# Antibody replacements against UPF0122 protein GX299_10675

The target was UPF0122 protein GX299_10675, with this sequence: MDDILELTLLYDFYGELLTQKQKLVYEMYYQNDLSLSEIGQELSVSRQAVRDQLKRTEGILYGYEQKLQLVSRFLQQQRAVRQMKHMIEELEKQYSLSEEGIAALEKIKGIADEILE

The starting antibody Fv, numbered sequentially along each chain, was: VH: EVQLLESGGGLVQPGGSLRLSCAASGFTFSSYAMSWVRQAPGKGLEWVSSIRKDGSSTYYADSVKGRFTISRDNSKNTLYLQMNSLRAEDTAVYYCARDLEPERRVRYEFTVWGQGTTVTVSS VL: QAVLTQPASLSASPGASASLTCTLRSGINVRAYKIYWYQQKPGSPPQYLLRYVPDSSKQQGSGVPSRFSGSKDASANAGILLISGLQSEDEADYYCMIGNPREAVFGGGTKLTVL

Modelled complex:
Amino acid sequence: MDDILELTLLYDFYGELLTQKQKLVYEMYYQNDLSLSEIGQELSVSRQAVRDQLKRTEGILYGYEQKLQLVSRFLQQQRAVRQMKHMIEELEKQYSLSEEGIAALEKIKGIADEILE
Amino acid sequence: EVQLLESGGGLVQPGGSLRLSCAASGFTFSSYAMSWVRQAPGKGLEWVSSIRKDGSSTYYADSVKGRFTISRDNSKNTLYLQMNSLRAEDTAVYYCARDLEPERRVRYEFTVWGQGTTVTVSS
Amino acid sequence: QAVLTQPASLSASPGASASLTCTLRSGINVRAYKIYWYQQKPGSPPQYLLRYVPDSSKQQGSGVPSRFSGSKDASANAGILLISGLQSEDEADYYCMIGNPREAVFGGGTKLTVL
Repeated sequence: MDDILELTLLYDFYGELLTQKQKLVYEMYYQNDLSLSEIGQELSVSRQAVRDQLKRTEGILYGYEQKLQLVSRFLQQQRAVRQMKHMIEELEKQYSLSEEGIAALEKIKGIADEILE
Repeated sequence: EVQLLESGGGLVQPGGSLRLSCAASGFTFSSYAMSWVRQAPGKGLEWVSSIRKDGSSTYYADSVKGRFTISRDNSKNTLYLQMNSLRAEDTAVYYCARDLEPERRVRYEFTVWGQGTTVTVSS
Repeated sequence: QAVLTQPASLSASPGASASLTCTLRSGINVRAYKIYWYQQKPGSPPQYLLRYVPDSSKQQGSGVPSRFSGSKDASANAGILLISGLQSEDEADYYCMIGNPREAVFGGGTKLTVL
């Protein structure tokens, strides 16, 4: 998994468990592309203090995932729903379906798309 | 001298297509991300699209996503914007802008601008 | 609700100072963003002025006078462009901007008139 993608998902699931300061610094660096020096200037702390704060915050997020595995379960469910959608598309290619059959499969694909959103 | 020169603007009917070009000179084009920013008559600035220095990632405003395609040819020092399914609200001056991203992702720091090319979408 | 709000116009006398504000929508924290400023004179493309950092002279566009400076007012959730020692050539439209990895957003612009 891409480290940036993984950290984004970790923040999506566990970010509300962080302190306001941890959330702010994480957003500044990972989402808003502020440098360690720029964050330090904004918060009146050293560049190294910012780096240490980010490292601790990452460790906290990985610790939640180690125990709760919400990101891992989400990714597994996403893969399963995509596979179901693919199987529906293969059925539509392989068989001549009635109008009722096509409508039913389109309805199921609609549900899958809602889950994948 | 660092220069950006847009071309390809004009009058087009709704639903039509245009391709804008931006010729770059005076700097190492392949070292910078590039962007399109537009300005409707009498209105403010609106970011349209950006592309990383190697073309690996592209970004679009919601208003143009699915209709516009940004691309670049680093061997020709040229940035492109393919505009399809044009609408009246796409009427604007389109500016080419150099983005400061030699080492990182697109930063939206538009340090150099072209003179703009005018696109008018009217029936 | 607009992401960035700028007053439509502002007037000031030559030699005075002008303070141009750029207010972020509720829920978007100004401390978390770099605030960029652009100047546009009639009939011309925009010109990059600066982005805010505590030492704004390092972040100025080429040829931008030191009398242009940036700051943030966290209590007002706003970025601020300060122009001191106003000159007639400072009469222009001024746009603020913020960005994230997926998009850039401009303010509506402030027309500065120097009387």

All structures and binding effects described here were predicted by computation, and none was measured.

## Trial 1: Heavy-chain R104Y; light-chain A32M, Y33Q, R51H

Heavy-chain R104Y with light-chain A32M, Y33Q and R51H was predicted to be neutral, so the starting design remained the current lead. The replacements spanned CDR-H3, CDR-L1 and the framework. Neither design could be placed reliably on the target, leaving no contacts to compare.

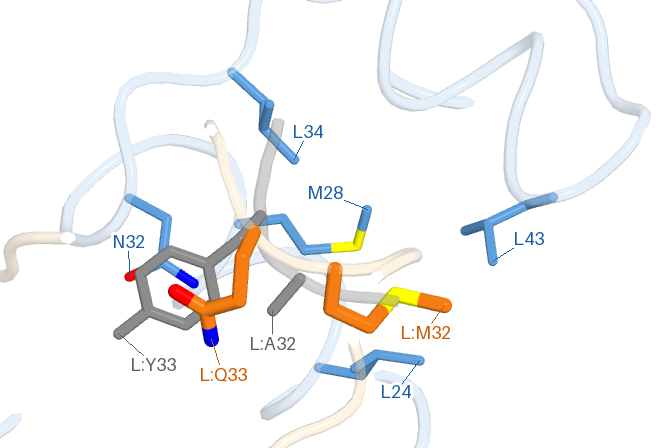
Light-chain A32M and Y33Q, with old side chains in gray, new ones in orange and target L24, M28, N32, L34 and L43 in blue. Only one of the repeated predictions is pictured each time, with dashes for its possible hydrogen bonds; some don't hold up in repeat predictions, and the text doesn't count them.

## Trial 2: Light-chain Y52N

Light-chain Y52N, in CDR-L2, ranked about the same and was not kept. The small amide that replaced the aromatic ring formed no lasting contact with the target.

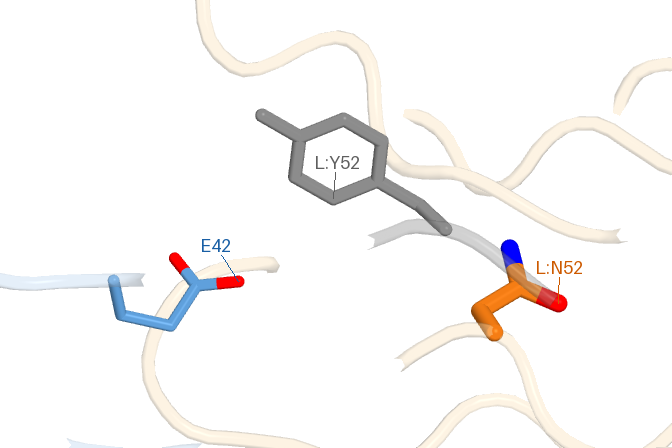
Light-chain Y52N with target E42.

## Trial 3: Heavy-chain P102S

Predicted affinity rose with heavy-chain P102S, and this variant became the current lead. The previously uncertain complex now had a defined pose, in which the CDR-H3 serine hydrogen-bonded to D33 in a target loop. Proline cannot donate a hydrogen bond and restricts the backbone, so either the new bond or a freer loop may have helped.

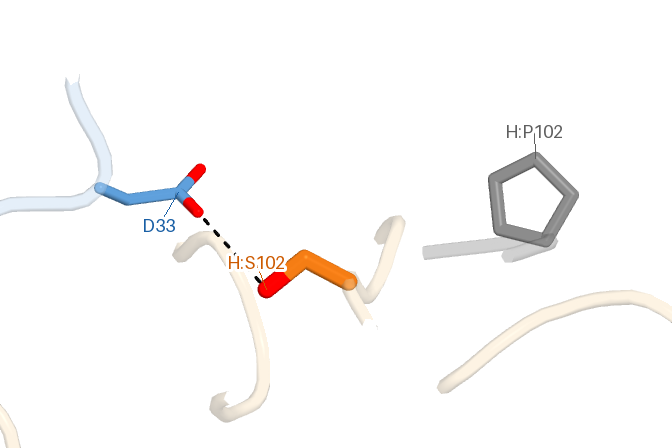
Heavy-chain P102S with target D33, the old binder superimposed on the new pose.

## Trial 4: Heavy-chain R104G; light-chain P54K, D55L, N100I

Combining heavy-chain R104G with light-chain P54K, D55L and N100I was predicted to be strongly deleterious. In the current lead, heavy-chain R104 lay against target I4, Y29 and Y30, hydrogen-bonded to Y29 and formed a salt bridge with D33. Light-chain P54 and D55 rested on target E42 and Q41, respectively, while light-chain N100 grazed target Q31 and N32.

The variant had no reliable pose. Removing the arginine side chain was a plausible cause, although its effect was not isolated.

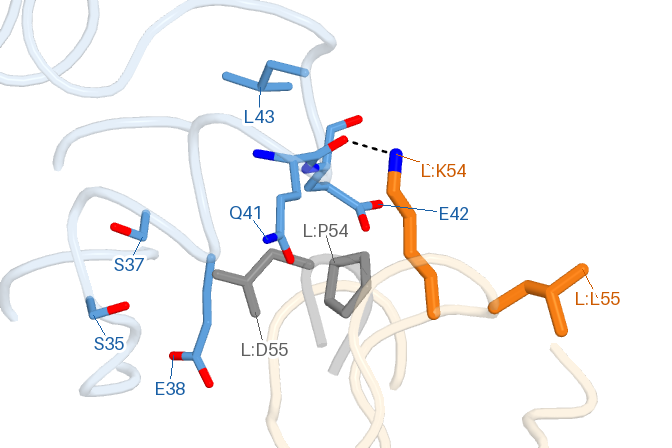
Light-chain P54K and D55L with target residues including E38, Q41 and E42.

## Trial 5: Light-chain P54T

Light-chain P54T was predicted to boost binding and was carried forward. Proline had touched target E42, whereas threonine fitted against both Q41 and E42 and hydrogen-bonded to Q41. Nearby, light-chain V53 gained packing with target L34 and light-chain S57 a hydrogen bond to target E38, though light-chain D55 lost its packing with target Q41. Threonine, offering both a methyl and a hydroxyl, apparently seated CDR-L2 better along this helix.

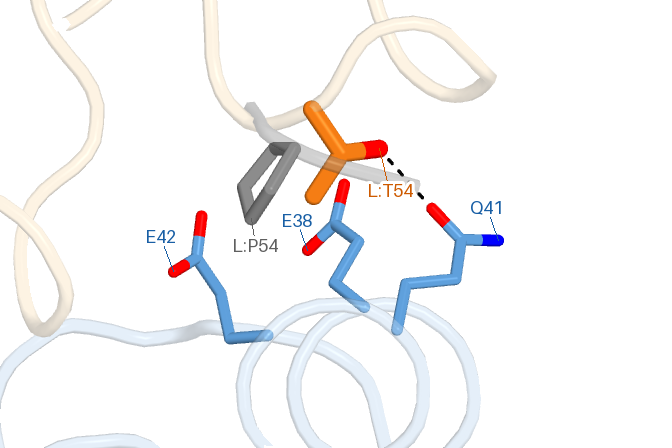
Light-chain P54T with target E38, Q41 and E42.

## Trial 6: Heavy-chain S102N, R104H, R105N; light-chain V53H

Heavy-chain S102N, R104H and R105N, together with light-chain V53H, ranked far worse. Beforehand, heavy-chain S102 and R104 had both engaged target D33, heavy-chain R105 had hydrogen-bonded to the target Q31 backbone, and light-chain V53 had sat against target L34 and E38. Afterward, the antibody's placement was uncertain. Shorter, largely uncharged side chains may have been poor substitutes for the arginines.

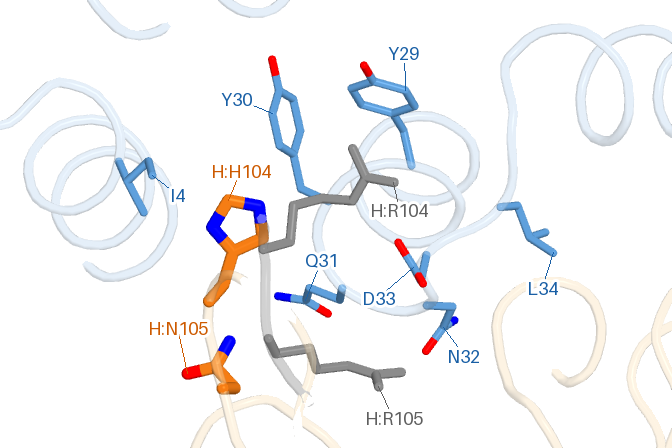
Heavy-chain R104H and R105N with target I4 and Y29 through L34.

## Trial 7: Light-chain Y33F, T54V, S56T, P101N

The set of light-chain Y33F, T54V, S56T and P101N was predicted to be beneficial and gave the new current lead. Light-chain F33 kept the tyrosine's packing against target N32. Light-chain V54 gave up the hydrogen bond to target Q41 but extended its packing to E38, while light-chain T56 packed against and hydrogen-bonded to target Q41, which serine had only brushed.

In CDR-L3, N101 added a backbone-to-backbone hydrogen bond with target Q31, and neighboring light-chain N100 settled against that glutamine. Heavy-chain R104 and R105 gained hydrogen bonds to the target backbone at L34 and N32, respectively. The fit seemed to improve across several loops, and no single replacement could be credited.

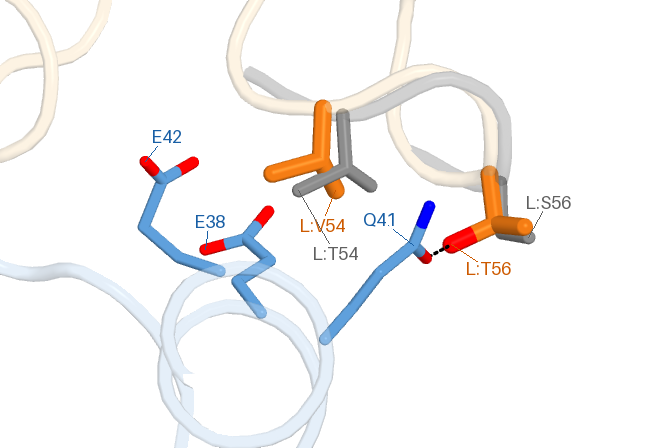
Light-chain T54V and S56T with target E38, Q41 and E42.

## Trial 8: Light-chain K34R, V54S, T56S, N101T

With light-chain K34R, V54S, T56S and N101T, predicted affinity fell. In CDR-L1, arginine traded the lysine's salt bridge with target D33 for one with E38. Light-chain T101 preserved the contacts with target Q31, as suited a bond made through the backbone.

Light-chain S54 only skimmed the target helix, S56 lacked the hydrogen bond to target Q41, and light-chain S57 switched its hydrogen bond from target E38 to Q41. A looser CDR-L2 was one possible explanation.

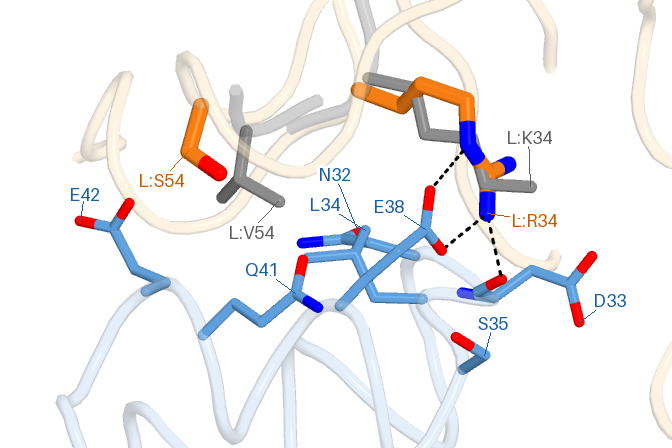
Light-chain K34R and V54S with target residues including D33, L34, E38, Q41 and E42.

## Trial 9: Light-chain K34I

Light-chain K34I left predicted affinity about unchanged and was not adopted. Isoleucine retained packing with target L34 but lost the lysine's contacts with D33, including the salt bridge. That bridge apparently added little net benefit, perhaps because CDR-H3 already supplied positive partners for the aspartate.

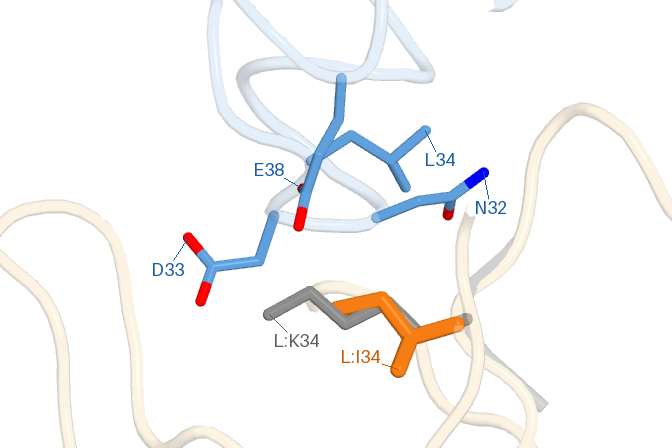
Light-chain K34I with target N32, D33, L34 and E38.

## Trial 10: Light-chain K34R, G99A, N101I, E103A

The variant bearing light-chain K34R, G99A, N101I and E103A was inferior by the score. Light-chain R34 formed salt bridges with target D33 and E38, and light-chain I101 kept the backbone bond to target Q31 while reaching T8. The alanines, like their predecessors, made little or no contact.

Elsewhere, heavy-chain R104 exchanged packing with target Y30 for I4 and D33, and light-chain V54 lost its packing with target E38. These mixed changes did not clearly explain the decline.

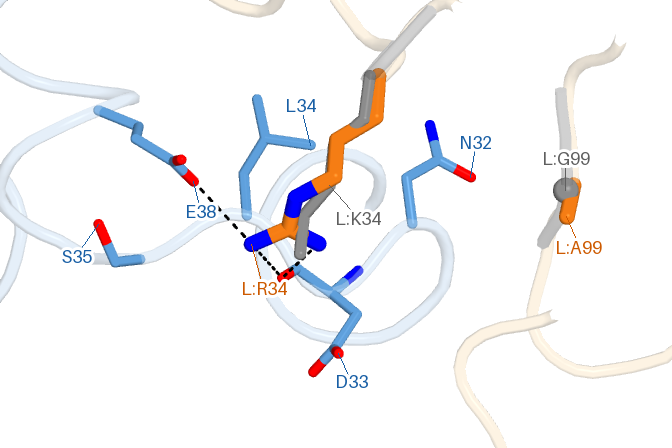
Light-chain K34R and G99A with target N32 through S35 and E38.

## Trial 11: Light-chain D55Y

Light-chain D55Y was predicted to be neutral, and the current lead stood. Aspartate and tyrosine alike made only glancing contact with target Q41, suggesting that size and charge mattered little at this edge of the interface.

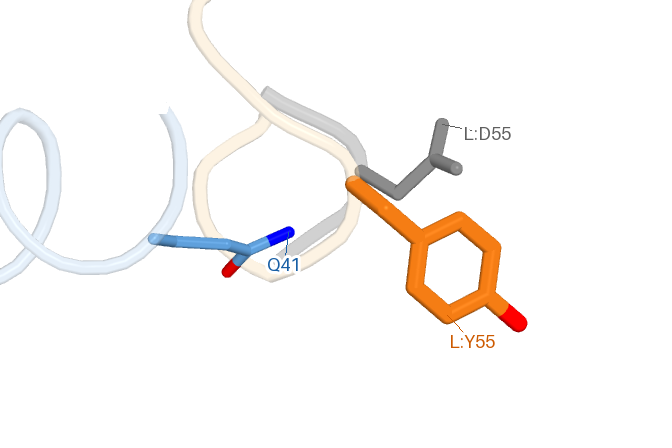
Light-chain D55Y with target Q41.

## Trial 12: Heavy-chain S102Y; light-chain R31S, A32I, T56S

Heavy-chain S102Y plus light-chain R31S, A32I and T56S was predicted to diminish binding. The tyrosine lost the serine's hydrogen bond to target D33, and heavy-chain R104 gave up contacts with target Y29, Y30 and D33 while pairing with D2. Light-chain S31 still touched target E42 but lacked the arginine's salt bridge and hydrogen bond.

Light-chain I32 added hydrophobic contact with target L24 and M28, and light-chain S56 still hydrogen-bonded to target Q41. These contacts seemingly could not offset the losses around the acidic residues.

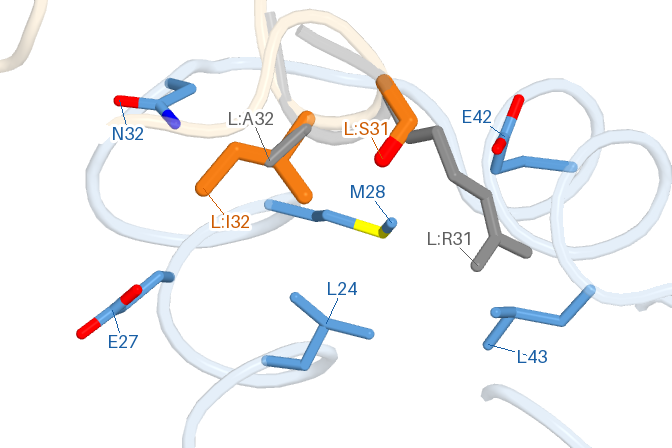
Light-chain A32I and R31S with target residues including L24, M28, N32 and E42.

## Trial 13: Heavy-chain S102E; light-chain F33M, T56Y, G99N

After heavy-chain S102E and light-chain F33M, T56Y and G99N, predicted affinity fell sharply. The antibody adopted a different pose. Heavy-chain E102 hydrogen-bonded to target S35 instead of D33 and lay near the similarly charged E38. Light-chain Y56 contacted target L43 and S44 instead of Q41, light-chain M33 stayed against target N32, and light-chain N99 hydrogen-bonded to target D33. Charge repulsion and added bulk may both have disfavored the earlier arrangement.

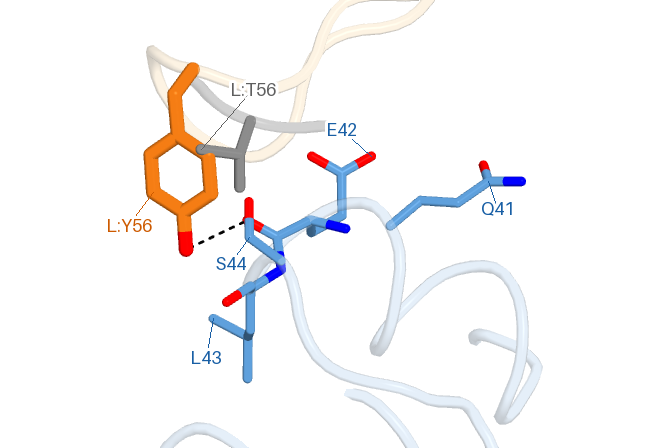
Light-chain T56Y with target Q41 through S44, the old binder superimposed on the new pose.

## Trial 14: Heavy-chain R104Y, R107T; light-chain S57G, G99Y

Heavy-chain R104Y and R107T with light-chain S57G and G99Y ranked far worse. Both arginines had formed salt bridges with target D33. Now heavy-chain Y104 touched only target I4, and heavy-chain T107 scarcely reached the aspartate. Light-chain G57 lost contact with target E38, although light-chain Y99 gained packing with target Q31 and N32. Reduced charge complementarity probably contributed to the drop.

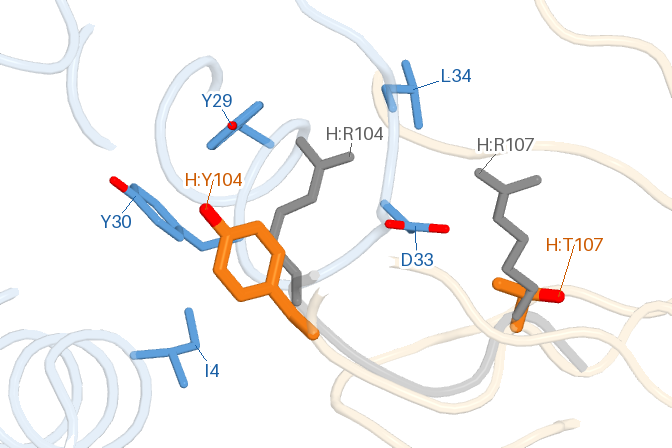
Heavy-chain R104Y and R107T with target I4, Y29, Y30, D33 and L34.

## Trial 15: Light-chain V53S, V54S, T56S, S57D

Light-chain V53S, V54S, T56S and S57D were together predicted to be strongly deleterious. The serines replacing the valines kept only faint contact with target L34, E38 and Q41, although light-chain S56 retained its hydrogen bond to target Q41. Light-chain D57 put a negative charge beside target E38, where serine had made a hydrogen bond. Lost packing and repulsion likely acted together.

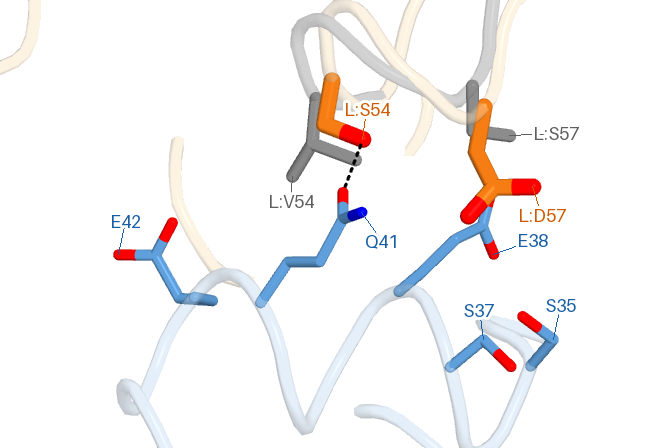
Light-chain S57D and V54S with target S35, S37, E38, Q41 and E42.

## The final design and what the predictions favored

The best design came from trial 7 and carried heavy-chain P102S and light-chain Y33F, P54V (by way of threonine), S56T and P101N. It ranked far better than the start, with moderate confidence in its predicted interface.

Its sequence was: VH: EVQLLESGGGLVQPGGSLRLSCAASGFTFSSYAMSWVRQAPGKGLEWVSSIRKDGSSTYYADSVKGRFTISRDNSKNTLYLQMNSLRAEDTAVYYCARDLESERRVRYEFTVWGQGTTVTVSS VL: QAVLTQPASLSASPGASASLTCTLRSGINVRAFKIYWYQQKPGSPPQYLLRYVVDTSKQQGSGVPSRFSGSKDASANAGILLISGLQSEDEADYYCMIGNNREAVFGGGTKLTVL

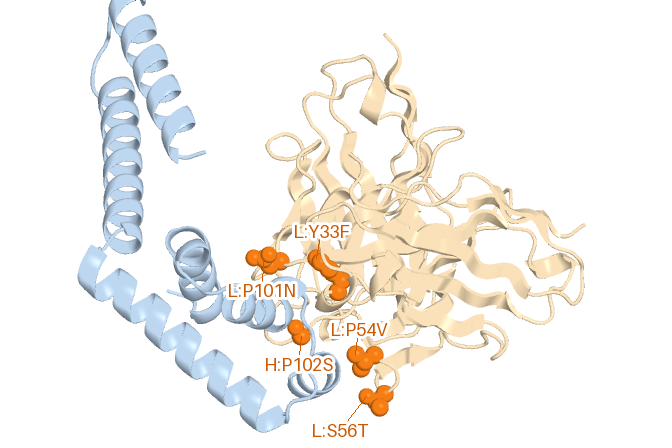
The final complex, with the target in pale blue, the binder in pale orange and side chains differing from the start as orange spheres.

Around target D33, the predictions favored a small hydrogen-bond donor at heavy-chain 102 and arginines at heavy-chain 104 and 107, with heavy-chain R105 bonding to the adjacent target backbone. Along target L34, E38, Q41 and E42, they favored compact, branched side chains at light-chain 53 and 54, small hydroxyl-bearing ones at 56 and 57, and arginine at 31. Light-chain A32, F33, N100 and N101 completed the interface through packing and backbone hydrogen bonds at target Q31 and N32. Light-chain 34 tolerated isoleucine, and 55 tolerated tyrosine.

Only heavy-chain P102S and light-chain P54T showed a predicted benefit in isolation, so the other preferences were inferred from grouped replacements and modelled contacts. With that caution, the predictions argued against removing the CDR-H3 arginines, shrinking the CDR-L2 valines to serine, putting bulky rings at heavy-chain 102 or light-chain 56, and placing acidic side chains near target E38.